# Designing a minibinder against late expression factor 11

The target was late expression factor 11 from Alphabaculovirus.

Target sequence: MWLFKYGSHNINVYYLNQYYFFKSDEIKLLGSKIKNLHKYRTMRTILNEHEHIDVDHVLVYLNCFTDTEDIQNFILTKVYDVILNKKTY

Starting binder: MKAEEAFKEFLEEVERRKGKELTEKVVYKIGEKLKEKYQDKSDTVKKIKRGQLITYAFISNGEAVGKSQVIRDKLVIVLSNGKLIRIPLVPDN

In silico complex, binder last:
Amino acid sequence: MWLFKYGSHNINVYYLNQYYFFKSDEIKLLGSKIKNLHKYRTMRTILNEHEHIDVDHVLVYLNCFTDTEDIQNFILTKVYDVILNKKTY
Amino acid sequence: MKAEEAFKEFLEEVERRKGKELTEKVVYKIGEKLKEKYQDKSDTVKKIKRGQLITYAFISNGEAVGKSQVIRDKLVIVLSNGKLIRIPLVPDN
């Protein structure tokens, strides 16, 4: 488990079954500031039904909204530095 | 449906090249080719670019039957049921 800071938010990342996940509650909190995110019923269903959500899945959905570039860049750099460097050692 | 055909073609082109010729540039070339091929109905293949990421969405009746997005060194494909497929990319020359 890794802890990151994005503004005032604390963001945890978990390694589960070969993949990396956020806590769904933390993504809901980040998403509360994104206009129209509530209109994606599949994402809302996944976030409500599962305690964790795949990092890559979050990136695919964020790219469908305006005003998410900073969050995307945070994930693509800070989070992905851990994903790409962690491993296999 | 046209979107399902386009998505099937996308997956076939990806499968044919994975492990050898599937680079980021090739993925974008496939996406643009399919977008042009199905351009008579702009709702069939859509290119979405918001920052540095490019998503190709395959749309049927206002709903995506599939989405693809290059993330770092891999191609991520999201199916209509929410499942993910991840395919490693070969670096560009």
């Amino acid at each position: 488990m890794w802890l990151f800071k994005y503004g005032s938010h604390n963001i945890n990342v978990y390694y589960l079954n070969q993949y990396y996940f956020f806590k769904s509650d933390e993504i809901k909190l980040l998403g509360s500031k994104i206009k129209n995110l509530h209109k994606y019923r599949t994402m809302r269903t996944i976030l409500n039904e599962h305690e964790h959500i795949d990092v890559d899945h979050v990136l695919v959905y964020l790219n469908c909204f305006t005003d998410t570039e900073d969050i995307q860049n945070f994930i693509l750099t800070k989070v992905y530095d851990v994903i790409l460097n962690k491993k296999t050692y | 449906m046209k979107a399902e055909e386009a998505f099937k073609e996308f997956l076939e082109e990806v499968e044919r090249r994975k492990g050898k010729e599937l680079t980021e540039k090739v993925v974008y070339k496939i996406g643009e080719k399919l977008k042009e091929k199905y351009q008579d109905k702009s709702d069939t293949v859509k290119k979405i670019k918001r920052g540095q990421l490019i998503t190709y969405a395959f749309i049927s009746n206002g709903e995506a039957v599939g989405k693809s997005q290059v993330i770092r060194d891999k191609l991520v494909i999201v199916l209509s049921n929410g499942k993910l497929i991840r395919i490693p990319l070969v670096p560009d020359n």

All structures and binding effects described here are computed predictions, and no binder was made or measured.

## Strands facing the target's V60 and N63

The first candidate, L53→N in the binder's second strand, was predicted to strengthen binding. Leucine had packed against the target's L76, whereas asparagine hydrogen-bonded to the target's Q72, and both made a backbone hydrogen bond to its N63. A small amide probably suited these polar neighbors better. This candidate became the incumbent, the best design so far and the basis for further substitutions.

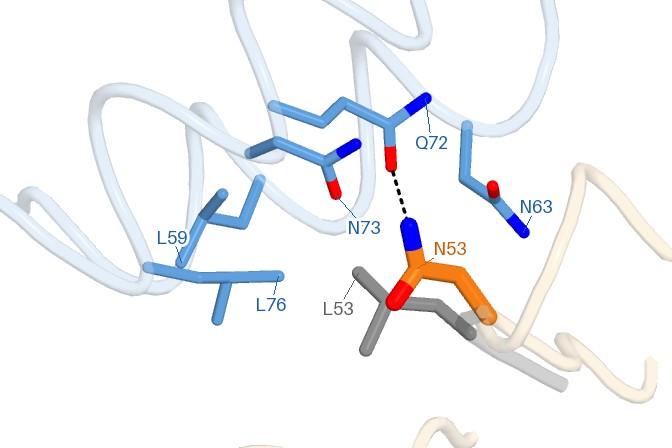
L53→N near the target's N63, Q72 and L76, with the old side chain in gray, the new one in orange and target residues in blue. In every panel, a dashed line is a polar contact in that particular model; only those that persist from model to model count as bonds in the text.

K67→L, in the third strand, left predicted binding about the same. Lysine had hydrogen-bonded to the target's Y40 and lain against its Y40, V60 and C64. Leucine gave up Y40 but added the target's Y61, apparently an even trade of a polar contact for nonpolar packing. The incumbent stayed.

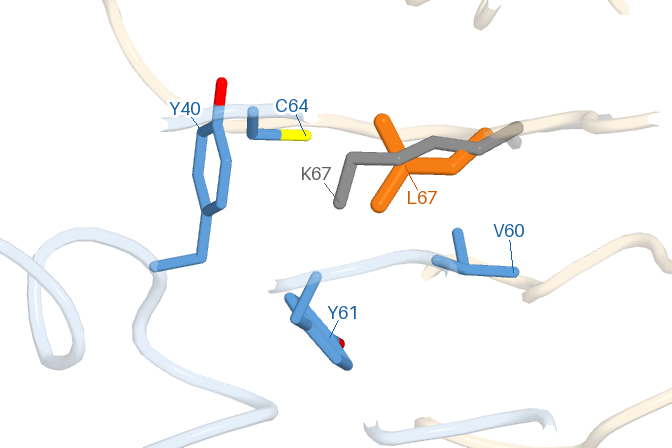
K67→L beside the target's Y40, V60, Y61 and C64.

With R50→H/T55→W, the binder was far less likely to bind, by the model, and had no reliable placement. In the first strand, R50 had hydrogen-bonded to the target's backbone at N63 and F65, while T55 in the second had bonded to N63. Histidine may have been too short or tryptophan too bulky to preserve this network. Neither was kept.

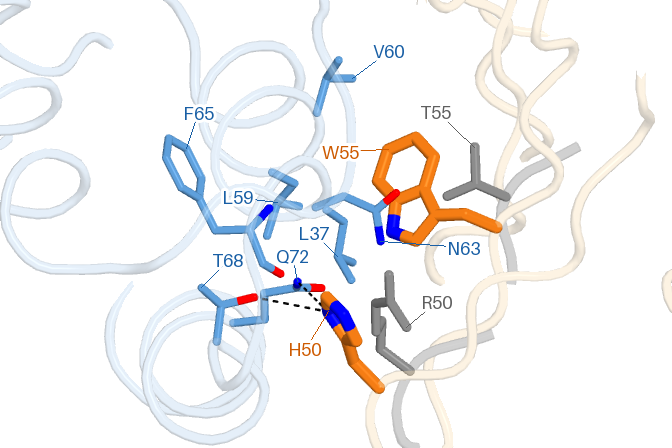
R50→H/T55→W near the target's V60, N63 and F65.

Predicted binding was also much weaker for Q69→M/K74→M, which yielded no dependable complex and was discarded. The binder's Q69 had rested on the target's V60 and N63. Its K74, in the fourth strand, had formed a salt bridge with the target's D56 and a hydrogen bond with Y80. Methionine cannot replace that charge, a plausible cause, although the substitutions were not separated.

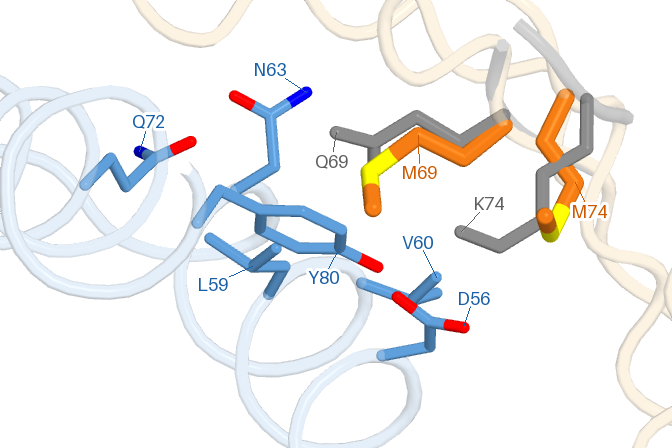
Q69→M/K74→M laid onto the earlier pose, near the target's D56, V60, N63 and Y80.

G51→A/I71→T was predicted to weaken binding sharply and was dropped. Loop position 51 only grazed the target with either residue. In the third strand, I71 had packed against the target's D56, L59 and Y80, but threonine scarcely reached the surface. The binder shifted, and its K74 lost the bond to Y80. Reduced nonpolar bulk or a less flexible loop could have been responsible.

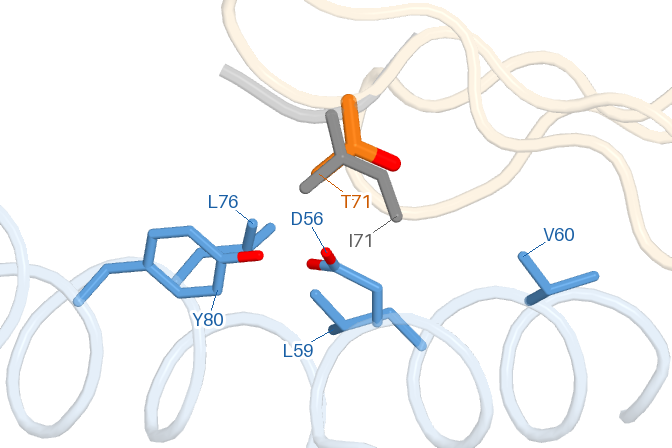
I71→T near the target's D56, L59 and Y80.

## The third strand and its neighbors

A64→P made no appreciable difference to predicted binding. Alanine had made no lasting contact, and proline rested on the target's Y40. Meanwhile, the binder's K67 lost its packing on the target's C64, perhaps offsetting the gain. The incumbent was unchanged.

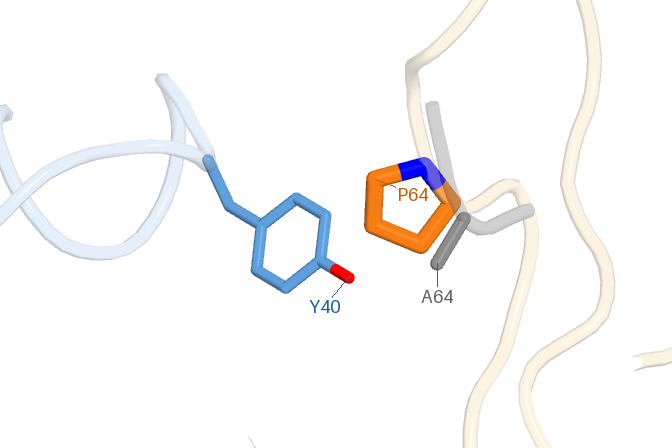
A64→P beside the target's Y40.

Predicted binding was stronger for A64→P/K67→L. Proline packed on the target's Y40, which leucine had vacated, and leucine covered its V60, Y61 and C64. The binder's R50 also gained a hydrogen bond to the backbone of that C64. Each substitution had been neutral alone, so they probably helped by supplying the contact the other gave up. The pair entered the incumbent.

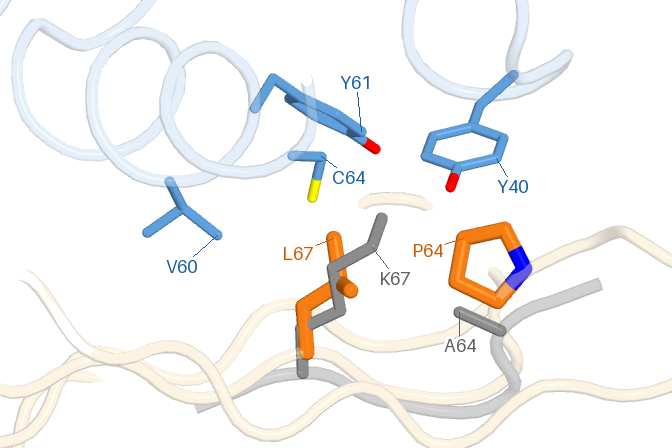
A64→P/K67→L beside the target's Y40, V60, Y61 and C64.

N53→S/I71→H made the binder much less likely to bind, by the model, and was rejected. Serine lost the hydrogen bonds that asparagine had made to the target's N63 and Q72. Histidine bonded to the target's D56 and Y80, but the binder's K74 lost its own bond to Y80. The new polar contacts apparently could not compensate, though the cost could not be assigned to either substitution.

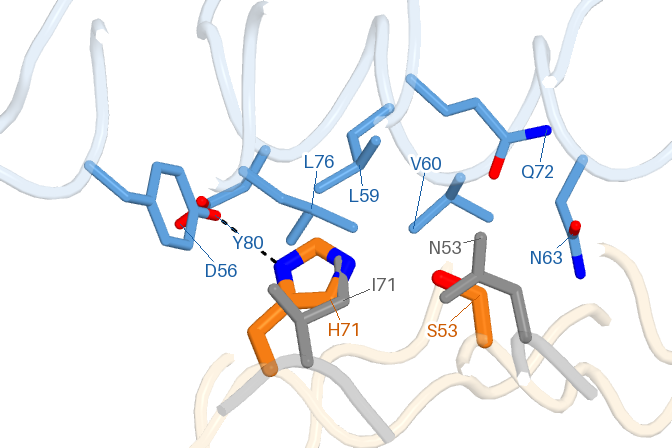
N53→S/I71→H near the target's D56, N63, Q72 and Y80.

For P64→V/K74→Y, predicted binding was weaker, and the incumbent stood. Valine still packed on the target's Y40, but tyrosine kept neither of lysine's links to the target's D56 and Y80. The binder's R72 took up a salt bridge with D56 while losing its hydrogen bond to the backbone of the target's L76. The contacts pointed toward position 74 without proving it responsible.

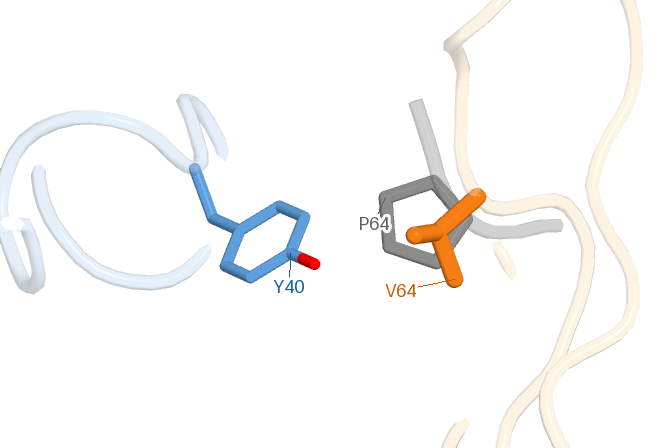
P64→V beside the target's Y40.

## The fifth strand and the loop at position 72

L84→A, in the binder's fifth strand, was predicted to weaken binding and was not retained. Leucine had lain across the target's D54, D56 and H57, while alanine made only glancing contact. Even polar residues offer surface to pack against, and a methyl group was probably too small to cover it.

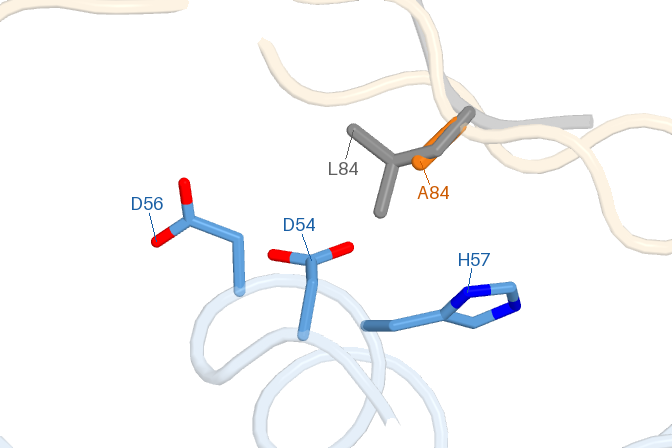
The binder's L84→A near the target's D54, D56 and H57.

With Q52→E/R72→F, the binder was more likely to bind, by the model. Loop position 52 had no persistent target contact before or after. Arginine had packed on the target's Y80 and hydrogen-bonded to its L76 backbone, whereas phenylalanine lay against the target's L76, Y80 and L84. An aromatic ring suits such a hydrophobic helical patch and was the likelier contributor, although it was never tried alone. Both substitutions joined the incumbent.

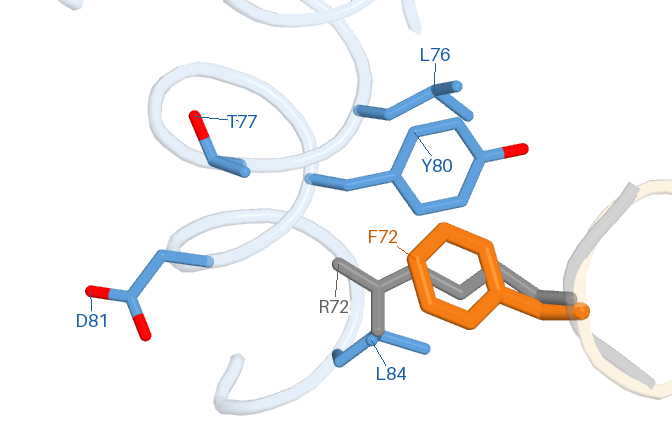
R72→F beside the target's L76, Y80 and L84.

Predicted binding weakened with K74→R/G82→H, so neither was adopted. Arginine preserved the salt bridge to the target's D56 but not the hydrogen bond to Y80. In the fifth strand, histidine reached the target's T42, T45 and I46 but lacked glycine's backbone hydrogen bond to the target's H57. The added packing seemingly did not repay the lost bonds.

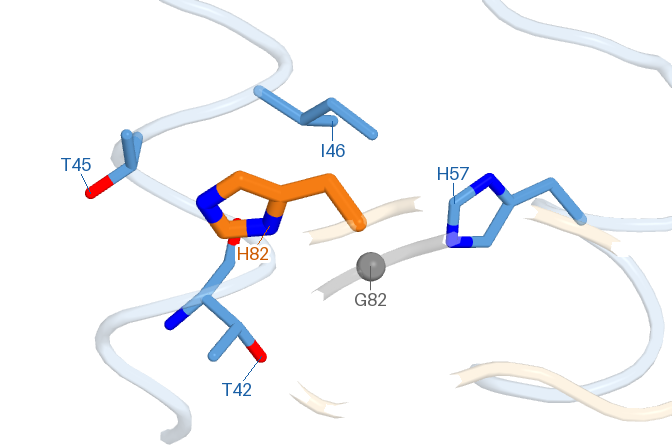
G82→H near the target's T42, T45, I46 and H57.

L67→K/R86→S was predicted to weaken binding greatly, giving no trustworthy arrangement, and was set aside. It removed the leucine that covered the target's V60, Y61 and C64, along with a fifth-strand arginine that packed on the target's Y19 and formed salt bridges with its D54 and D56. Earlier designs had tolerated K67, so the lost arginine was the stronger suspect.

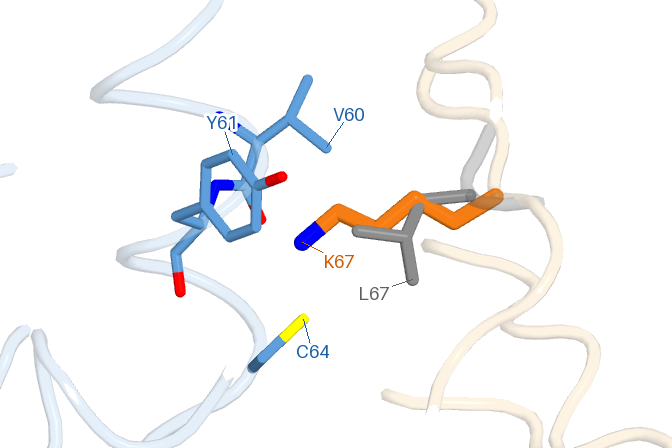
L67→K laid onto the earlier pose, beside the target's V60, Y61 and C64.

## Contacts around the target's N63 and Y40

Q69→S made the binder less likely to bind, by the model, and left the incumbent in place. Glutamine had packed on the target's V60 and N63. Serine hydrogen-bonded to N63, but the binder's I48 and N53 lost their backbone bonds to that residue, and its R50 lost the bond to the target's C64. A new hydrogen bond thus seemed to come at the expense of a larger network.

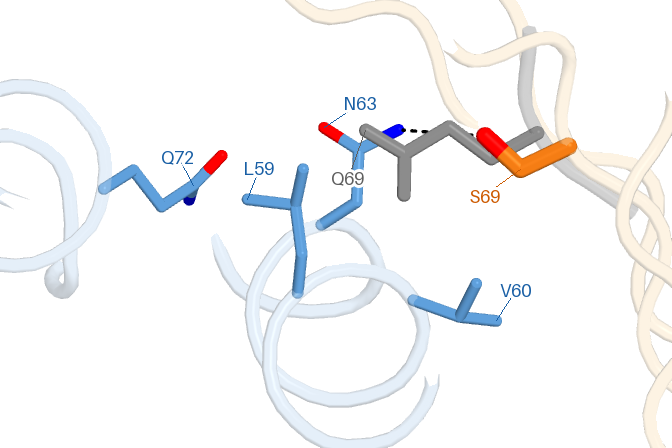
Q69→S near the target's V60 and N63.

Predicted binding was far weaker with the loop substitutions G62→I/F72→V, which could not be placed with confidence and were discarded. Glycine had only brushed the target's Y40, and phenylalanine had covered its L76, Y80 and L84. Isoleucine may have crowded or strained its loop, and valine may have been too small for the hydrophobic patch.

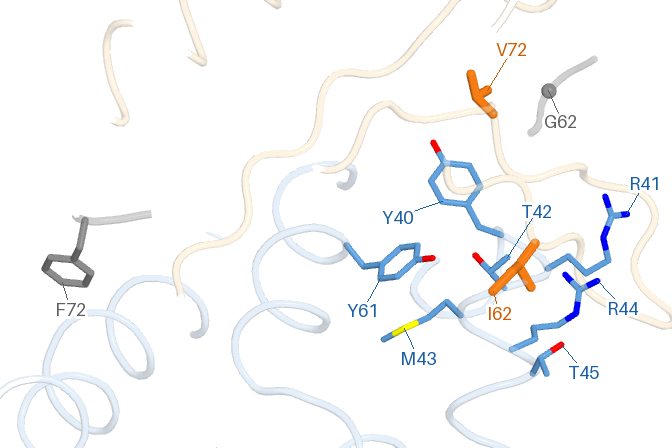
G62→I/F72→V laid onto the earlier pose, with the target's Y40, R41, T42 and Y61.

R50→F alone was predicted to weaken binding severely, with no credible complex remaining, and was rejected. Arginine had hydrogen-bonded to the target's backbone at N63, C64 and F65 and packed against its T66. Phenylalanine has no side-chain donors for backbone carbonyls. Together with the earlier histidine candidate, this suggested a need for both arginine's reach and its hydrogen bonding.

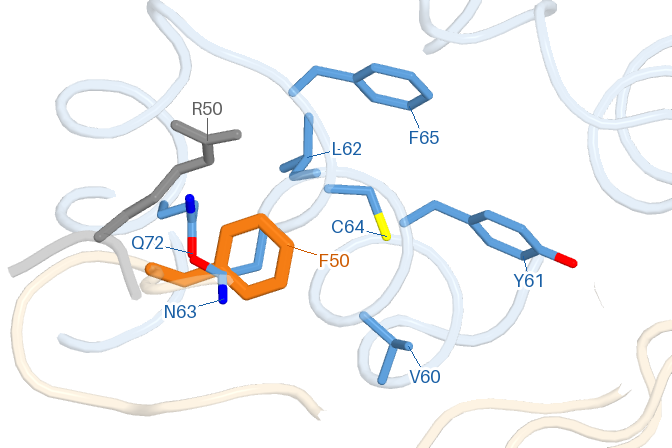
R50→F laid onto the earlier pose, near the target's N63, C64 and F65.

## What the target asks of a binder

The best design carried Q52→E/L53→N/A64→P/K67→L/R72→F. Its predicted binding was much stronger than that of the starting binder, and its interface was modelled with confidence.

Final binder: MKAEEAFKEFLEEVERRKGKELTEKVVYKIGEKLKEKYQDKSDTVKKIKRGENITYAFISNGEPVGLSQVIFDKLVIVLSNGKLIRIPLVPDN

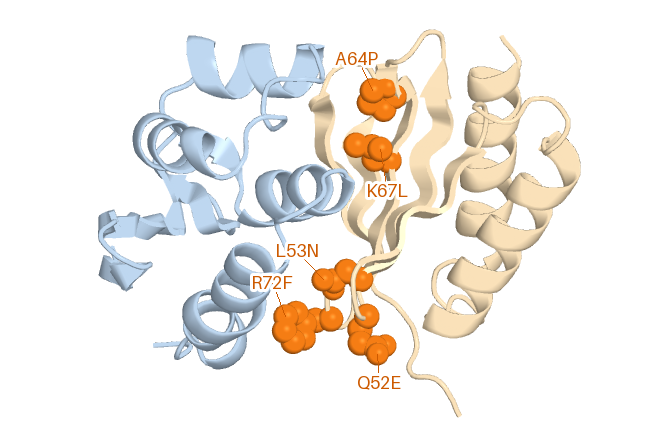
The final complex, with the target in pale blue, the binder in pale orange and side chains that differ from the start as orange spheres.

Around the target's N63, the predictions favored a hydrogen-bond network built from the binder's R50, N53, T55 and I48 backbone, with Q69 packed alongside. They favored nonpolar side chains on the flanking patches: binder P64 and L67 together over the target's Y40, V60, Y61 and C64, and binder I71 and F72 toward its L59, L76, Y80 and L84. At the target's acidic D54 and D56, they favored the binder's positively charged K74 and R86, with leucine at binder position 84 for packing.

The predictions most directly disfavored phenylalanine at binder position 50 and small replacements at 69 and 84. Paired substitutions also argued, less conclusively, against polar residues at 71, removing the charges at 74 or 86, and enlarging the glycines at 51, 62 or 82. A new contact was generally not worth disturbing the hydrogen bonds around the target's N63 or Y80.